# Tuning an antibody Fv against an Enterococcus SseB domain protein

The target was an Enterococcus protein containing an enhanced serine sensitivity protein SseB C-terminal domain; the sequence may cover just one domain.

Target sequence: MSIGIPREYPEFFVDKCKKIFKKETKINKAFLLQMVRKNLQKSYLLVIDSKDEDQILPYVSISNKVQKYLGKEDILDIISLNSDFGRNVTKEYNPFYEK

Starting Fv: VH: QVQLVQSGAEVKKPGSSVKVSCKASGGSISDYGISWVRQAPGQGLEWMGWIILLYGMTNYAQKFQGRVIITADESSNTAYMELNSLKSEDTAVYYCAKGRGRGKVRVVGANPGILDIWGQGTMVTVSS VL: DIVLTQTPLSLPVSLGDQASISCRSSQSLQNEDGENFLHWYLQKPGQSPKLLIYKASERFSGVPDRFSGSGSGTDFTLKISRVEAEDLGVYFCSQNVRYARLTFGAGTKLELK

Computed backbone of the complex, before any changes:
């Protein structure tokens, strides 16, 4: 499994996410990465730093808002930056959104 | 179709530990969120924690923090729950259960909350 | 923690009766899109729990249409239009609105009079 910046960066999706997140006063930072598994299956990783405690409803609401801007074959996982995985995978990258 | 088969019943002494296995078939264990839920005799359901192996993520109910360890092994397609420092109050049936599959977008940590496939349960009896 | 309170704890019925089970949450289970993260399980005697209803009103695959879920926010109801012998057991509500954490109601035992 490898994780990094997408080679074909999804500019349209990212631009829509920025607009959505500006309206969401709780979002501090967001990173977009791509995971490629051994079988070459690809998925996007959206890593979000939010002011909310461990509530999942804000992340579910975000998922519903961003889903329609993904390509038909695109798969997305949304992950909290407040996790060991989220912190480790993002530490060498810049966020695409920061408040 | 996914199936979850658990290890057999165990009798333990207070102060010891138990490790219950949950073998999955019908897909890789790393593609699932796996929760552990227990039920004391004549009582309700109590969530203990979950694992999402793909991301190396675990979460434990506060009551069990420090006593429970949830792991998974991809090569054997098996999840495990270990409960340490056993007390008589830990006498229960222990279930593993799978969260529903993913859609186009997944919030990591949300899907284990709708538990669609359950193992058969493992009775753990703690007595002196 | 979010507390789920089920009523009644025991519900004696005759076959063919309508049954109604309540689950009340200490906090709203609804997101801004109107989705409710409240789920219902049935545990038949000697068996593992099985999913019946998810997101308050969605029937899981294979669940008969005599089962229906309703409610929003903090108040939820499971109804059985005509109780059959195979419906006897303990019904649990569950929620997952907190990140990666679950709680269950105490259960409602549906049993013959």
């Amino acid at each position: 499994m490898s994780i990094g910046i997408p080679r074909e960066y999804p500019e349209f999706f990212v631009d829509k996410c920025k607009k959505i997140f500006k309206k969401e006063t709780k979002i501090n930072k967001a990173f977009l990465l791509q995971m490629v598994r051994k079988n070459l299956q690809k998925s996007y990783l959206l890593v979000i730093d939010s002011k909310d405690e461990d509530q999942i409803l804000p992340y579910v609401s975000i998922s519903n808002k961003v889903q329609k801007y993904l390509g038909k074959e695109d798969i997305l996982d949304i992950i909290s930056l407040n996790s060991d995985f989220g912190r480790n995978v993002t530490k060498e990258y810049n966020p695409f959104y920061e408040k | 179709q996914v199936q979850l088969v658990q290890s057999g019943a165990e009798v333990k002494k207070p102060g010891s530990s138990v490790k219950v296995s949950c073998k999955a078939s019908g897909g890789s264990i790393s593609d699932y969120g796996i929760s552990w839920v227990r039920q004391a005799p004549g009582q309700g359901l109590e969530w203990m924690g979950w694992i999402i192996l793909l991301y190396g993520m675990t979460n434990y109910a506060q009551k069990f923090q420090g006593r429970v360890i949830i792991t998974a092994d991809e090569s054997s397609n098996t999840a495990y729950m270990e409960l340490n420092s056993l007390k008589s109050e830990d006498t229960a049936v222990y279930y593993c259960a799978k969260g529903r599959g993913r859609g186009k977008v997944r919030v990591v940590g949300a899907n284990p909350g709708i538990l669609d496939i359950w193992g058969q349960g493992t009775m753990v009896t703690v007595s002196s | 923690d979010i507390v789920l309170t089920q009523t009644p704890l025991s519900l004696p019925v005759s076959l063919g009766d309508q049954a109604s089970i309540s689950c009340r949450s200490s906090q709203s289970l609804q997101n801004e899109d109107g989705e409710n993260f409240l789920h219902w399980y049935l545990q038949k005697p000697g068996q593992s729990p099985k999913l019946l209803i998810y997101k308050a009103s969605e029937r899981f695959s294979g669940v008969p249409d005599r089962f229906s879920g309703s409610g929003s926010g903090t108040d939820f109801t499971l109804k059985i239009s005509r109780v059959e012998a195979e419906d006897l057991g303990v019904y649990f509500c569950s929620q997952n609105v907190r990140y990666a954490r679950l709680t269950f109601g105490a259960g409602t035992k549906l049993e013959l009079k």

Nothing here was made or tested: all structures and binding effects are predictions. Numbering is sequential along each chain. Antibody residues are marked heavy or light, and unmarked residues are the target's.

In the starting design, CDR-H3 lay along the target strand L76–I78, hydrogen-bonding backbone to backbone, with heavy R102 and heavy R106 paired with D77. Heavy Y55 rested on a largely hydrophobic patch nearby. The light chain covered the stretch from D54 to K65, much of it helical. Each trial was made on, and compared with, the best design so far, called the template.

## Trial 1: heavy V105S

Note on heavy V105S: predicted binding went down sharply. Valine had nestled among S63, Q67, L76 and I78. Serine hydrogen-bonded to S63 and Q67 but lost I78, while heavy R102 and heavy K104 each lost a bond to the target backbone. The new polar contacts apparently could not replace a snug hydrophobic fit.

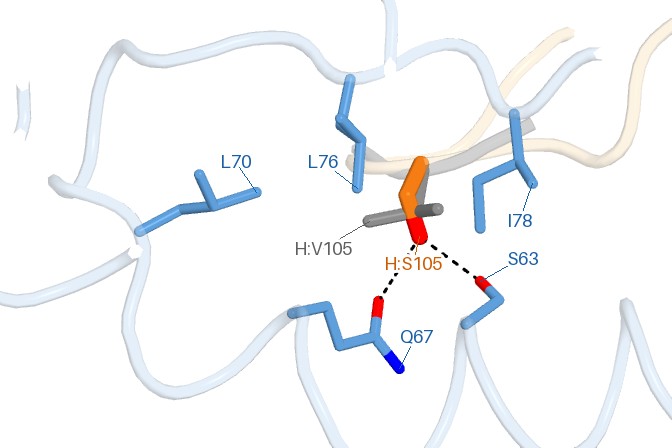
Heavy V105S near S63, Q67, L76 and I78, with the old side chain gray, the new one orange and target residues blue. Only one of the repeated predictions is pictured each time, with dashes for its possible hydrogen bonds; a bond that most other predictions lack is treated as absent in the text.

## Trial 2: heavy V108F

Computed for heavy V108F: much weaker binding. Valine had lain against D77, I78 and I79. Phenylalanine kept I79 and the backbone bond to I78 but reached toward I56 and Y59, and heavy R102 lost its bond to L76. The ring was probably too bulky to sit flush with the strand.

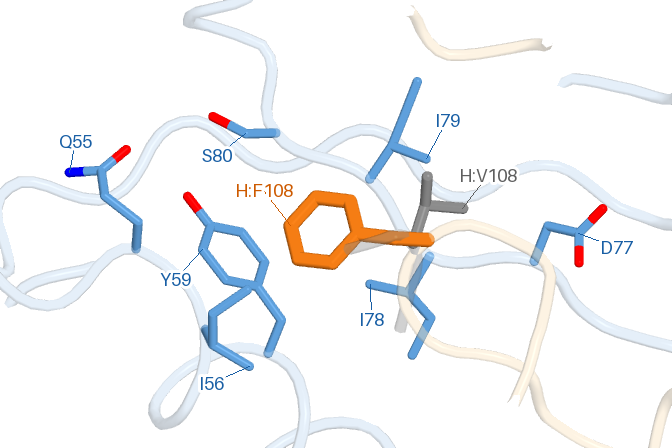
Heavy V108F with target I56, Y59, D77, I78 and I79.

## Trial 3: heavy D31S + L54A

With heavy D31S + L54A, modelled binding worsened. Serine gave up the aspartate's salt bridge to R37, while alanine, like the leucine before it, only grazed the target. CDR-H3 also lost contacts along D74–L76. The missing charge pair is a plausible cause, though neither substitution was tried alone.

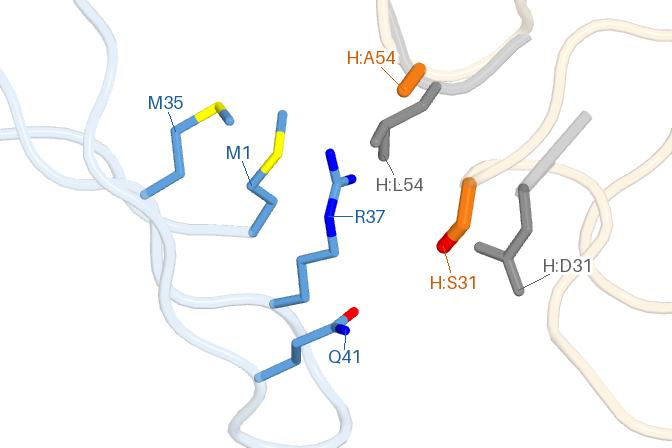
Heavy D31S and L54A near target M1, M35 and R37.

## Trial 4: heavy S30N + V107L

Bottom line on heavy S30N + V107L: far poorer predicted binding. Heavy S30 had made no lasting contact, whereas heavy V107 had leaned on the helix at Y59 and V60. The variant could not be placed reliably on the target, so crowding by the longer leucine was only a suspicion.

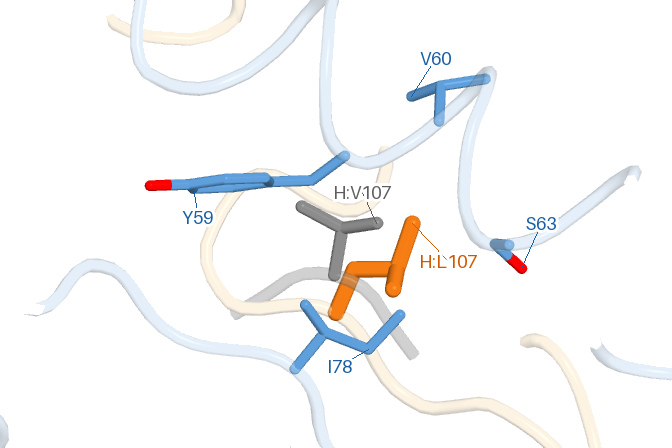
Heavy V107L with target Y59, V60, S63 and I78.

## Trial 5: heavy D31I + K104M

Note on heavy D31I + K104M: expected binding fell steeply, and the binding geometry became uncertain. Isoleucine cannot form the salt bridge to R37. Methionine lacks the amino group with which lysine had bonded to the backbone of G71, K72 and D74. Either loss, or both, could have been responsible.

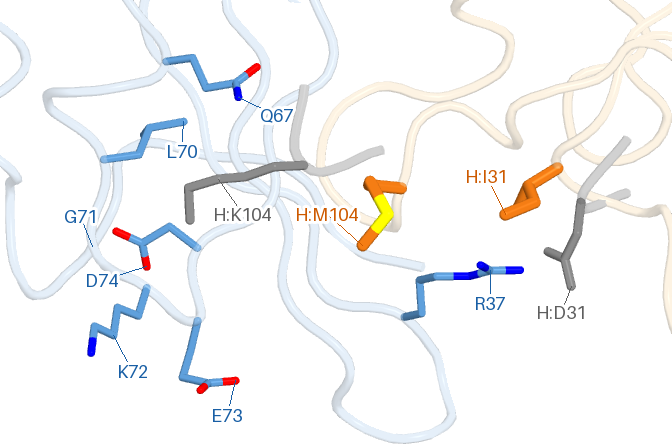
Heavy D31I and K104M, laid onto the template's pose, near target R37 and L70–D74.

## Trial 6: heavy A110Y + light F37Y

Computed for heavy A110Y + light F37Y: weaker binding. Heavy A110 had only brushed I56, and its replacement reached V60. Light F37 had covered L57 and V60, but as tyrosine it made no persistent contact. Heavy R102 and heavy K104 also lost contacts. The enlarged residues may have competed for room around V60.

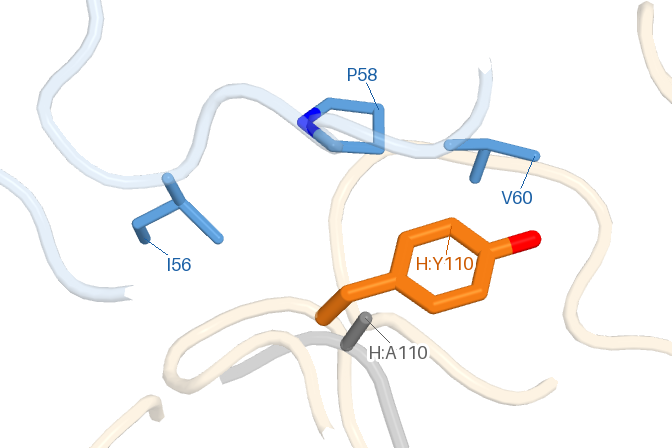
Heavy A110Y with target I56, P58 and V60.

## Trial 7: heavy R106I + V108T

For heavy R106I + V108T, predicted binding worsened. Isoleucine kept the backbone bonds to L76 and I78 but could not pair with D77. Threonine, valine's polar look-alike, left the strand and lost the backbone bond to I78. The antibody settled differently, bringing heavy M57 to I79 and heavy N59 to I56 while loosening elsewhere in CDR-H3. Both charge and hydrophobic fit may have mattered.

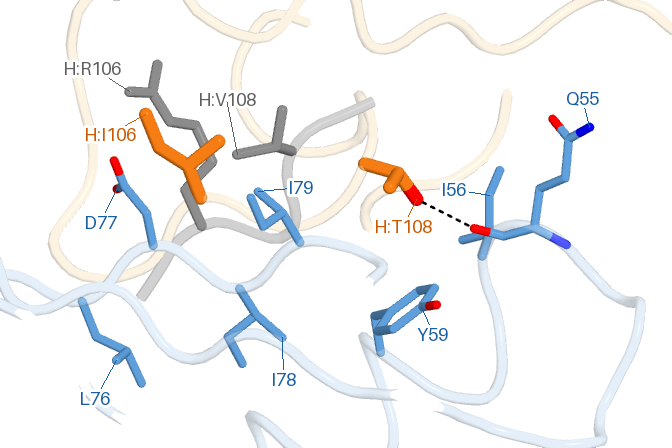
Heavy R106I and V108T with target I56, Y59 and L76–I79.

## Trial 8: light Y99F

Bottom line on light Y99F: improved binding in the prediction. Phenylalanine kept the backbone bond to D54 and the contacts with D54, Q55 and I56, and added Y59. Removing the hydroxyl may have let the ring settle more comfortably. This variant became the template.

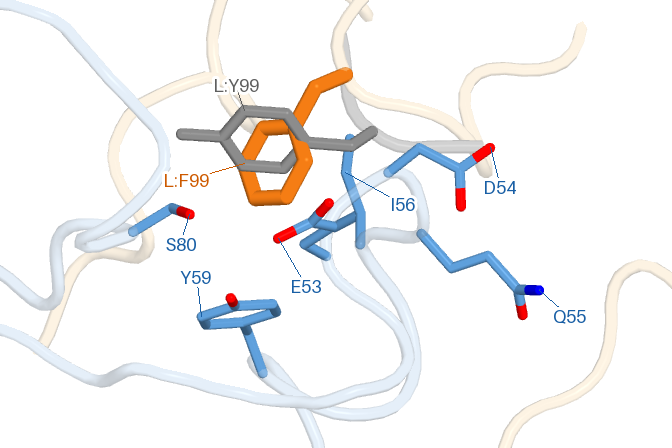
Light Y99F with target D54, Q55, I56 and Y59.

## Trial 9: heavy Y55Q

Note on heavy Y55Q: modelled binding dropped greatly. Tyrosine had spanned M35, L45, D77, I79 and F85 and hydrogen-bonded to D77. Glutamine retained only I79 and F85, and a new bond from light D33 to S61 did not compensate. A flexible amide seemed a poor replacement for a broad ring.

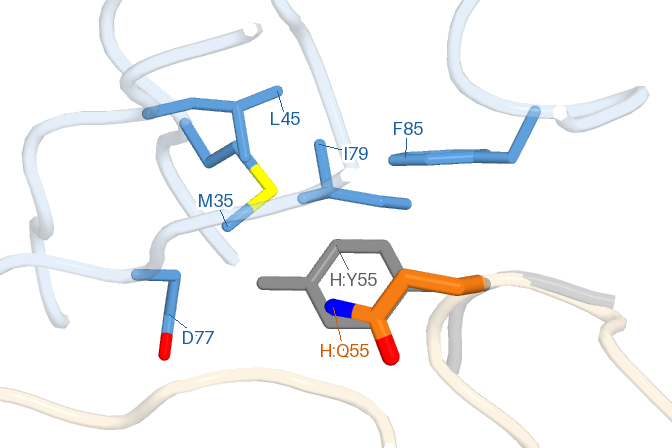
Heavy Y55Q with target M35, L45, D77, I79 and F85.

## Trial 10: heavy Y55L

Computed for heavy Y55L: far weaker binding, with no dependable placement on the target. Leucine is hydrophobic but has neither tyrosine's reach nor its hydroxyl for D77. Together with the glutamine result, this suggested that the patch needed the ring, the hydrogen bond or both.

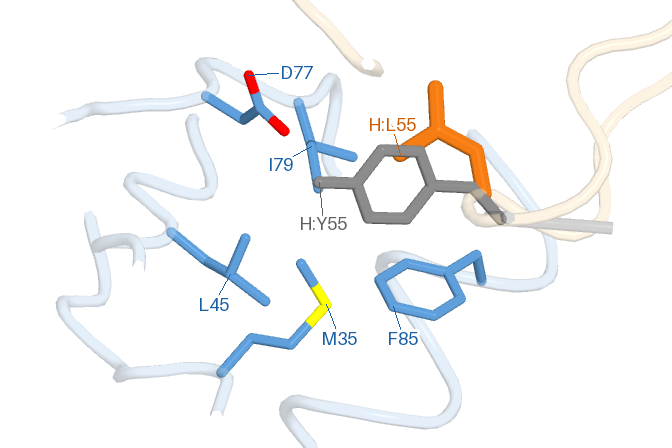
Heavy Y55L, laid onto the template's pose, with target M35, L45, D77, I79 and F85.

## Trial 11: heavy S30E + light N96I

With heavy S30E + light N96I, predicted binding improved. Glutamate formed a salt bridge to R37 where serine had made no stable contact. Light position 96 still only skimmed I56. Heavy K104 gained contact with Q67 and heavy R106 packed closer to D77, while light F99 withdrew from Q55, I56 and Y59. The salt bridge may have helped, but its effect was not isolated. Both substitutions entered the template.

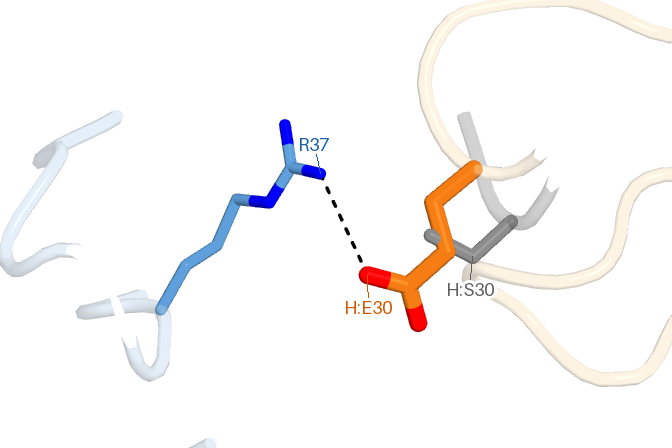
Heavy S30E with target R37.

## Trial 12: heavy A110E

Bottom line on heavy A110E: predicted binding was essentially unaffected. Alanine by now rested against I56, and glutamate did the same without finding a charged partner. The position seemed to tolerate a charge without profiting from it. The template kept alanine.

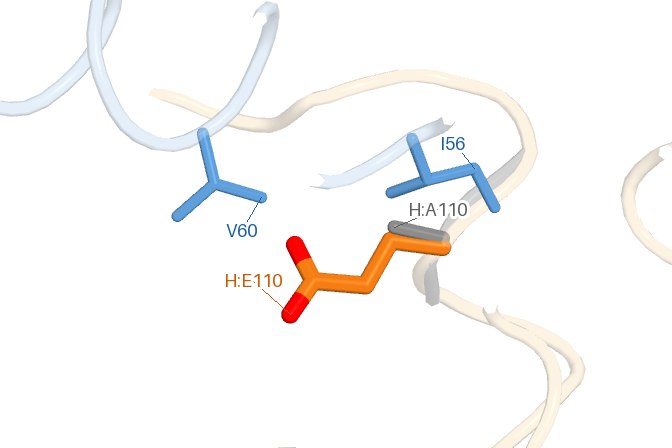
Heavy A110E with target I56 and V60.

## Trial 13: light D33E

Note on light D33E: expected binding stayed about level. The longer side chain exchanged a hydrogen bond to N64 for one to S61, which it also lay against. This looked like an even trade along the helix, and the template was unchanged.

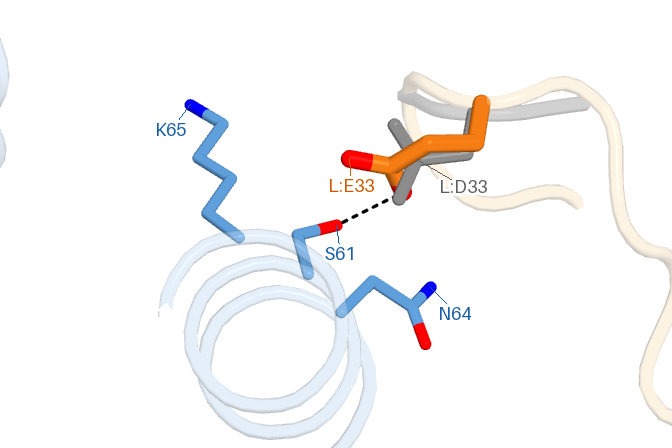
Light D33E with target S61, N64 and K65.

## Trial 14: heavy I52F + G109N

Computed for heavy I52F + G109N: tighter binding. Heavy position 52 had no consistent target contact before or after, and heavy position 109 remained at the fringe of I56. Light R98 gained contact with Q55. These contacts did not explain the gain, though an effect on loop shape was possible. Both substitutions were carried forward.

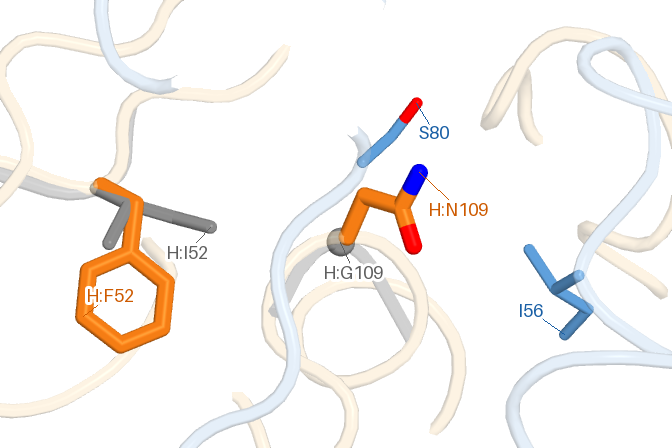
Heavy I52F and G109N, with target I56 and S80.

## Trial 15: light F99H

With light F99H, modelled binding held roughly steady. Histidine, like phenylalanine in this template, touched only D54 and kept the backbone bond to it. That bond needs no particular side chain, which may explain why a more polar ring was tolerated. Phenylalanine stayed.

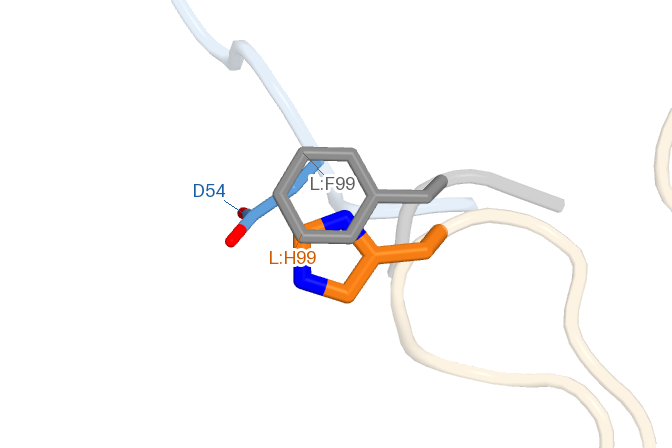
Light F99H with target D54.

## Trial 16: heavy K104R + V107L

Bottom line on heavy K104R + V107L: much poorer predicted binding. Arginine kept the bonds to G71, D74 and L76 but lost the one to K72, along with lysine's contacts with Q67 and L70. Leucine added S63 to valine's contacts with Y59, V60 and I78. Heavy R102 let go of I75, L76 and D77. Extra bulk may have displaced CDR-H3, though the two effects could not be separated.

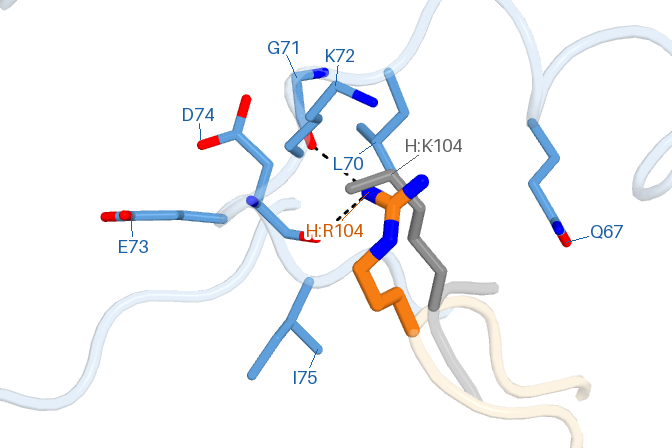
Heavy K104R with target Q67 and L70–I75.

## The resulting design

The best design came from trial 14 and carried heavy S30E + I52F + G109N and light N96I + Y99F. It was predicted to bind far better than the start, with a confidently modelled interface. The salt bridge from heavy E30 was not among its final contacts, while heavy L54 now sat against M35 and R37.

Final Fv: VH: QVQLVQSGAEVKKPGSSVKVSCKASGGSIEDYGISWVRQAPGQGLEWMGWIFLLYGMTNYAQKFQGRVIITADESSNTAYMELNSLKSEDTAVYYCAKGRGRGKVRVVNANPGILDIWGQGTMVTVSS VL: DIVLTQTPLSLPVSLGDQASISCRSSQSLQNEDGENFLHWYLQKPGQSPKLLIYKASERFSGVPDRFSGSGSGTDFTLKISRVEAEDLGVYFCSQIVRFARLTFGAGTKLELK

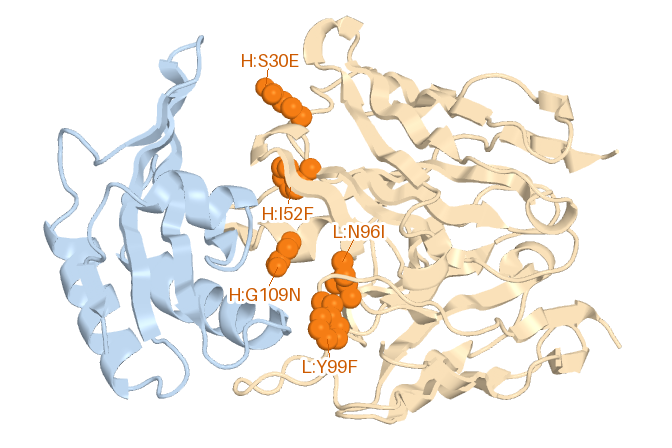
The final complex, target pale blue and antibody pale orange, with side chains that differ from the start as orange spheres.

## What this target wants

The predictions favored a CDR-H3 paired with the L76–I78 strand through its backbone and seated by compact hydrophobic side chains: valine at heavy 105 and 108, and probably at heavy 107. Beside it, they favored tyrosine at heavy 55, covering the patch around I79 and F85 while bonding to D77.

The best models also kept lysine at heavy 104 for the G71–D74 backbone, arginines at heavy 102 and 106 for D77, aspartate at heavy 31 for R37, and phenylalanine at light 37 over L57 and V60. Support for these was less direct, since they were changed only in pairs or, for heavy 102, never.

The predictions argued against adding bulk or polarity to the CDR-H3 valines, replacing heavy Y55 with a smaller residue, or removing charge pairs. There was more freedom at the edges: heavy 110 accepted alanine or glutamate, light 33 took either acid, and light 99 favored phenylalanine over tyrosine, with histidine comparable to phenylalanine. Every predicted gain came from changing peripheral positions while leaving the central side chains in place.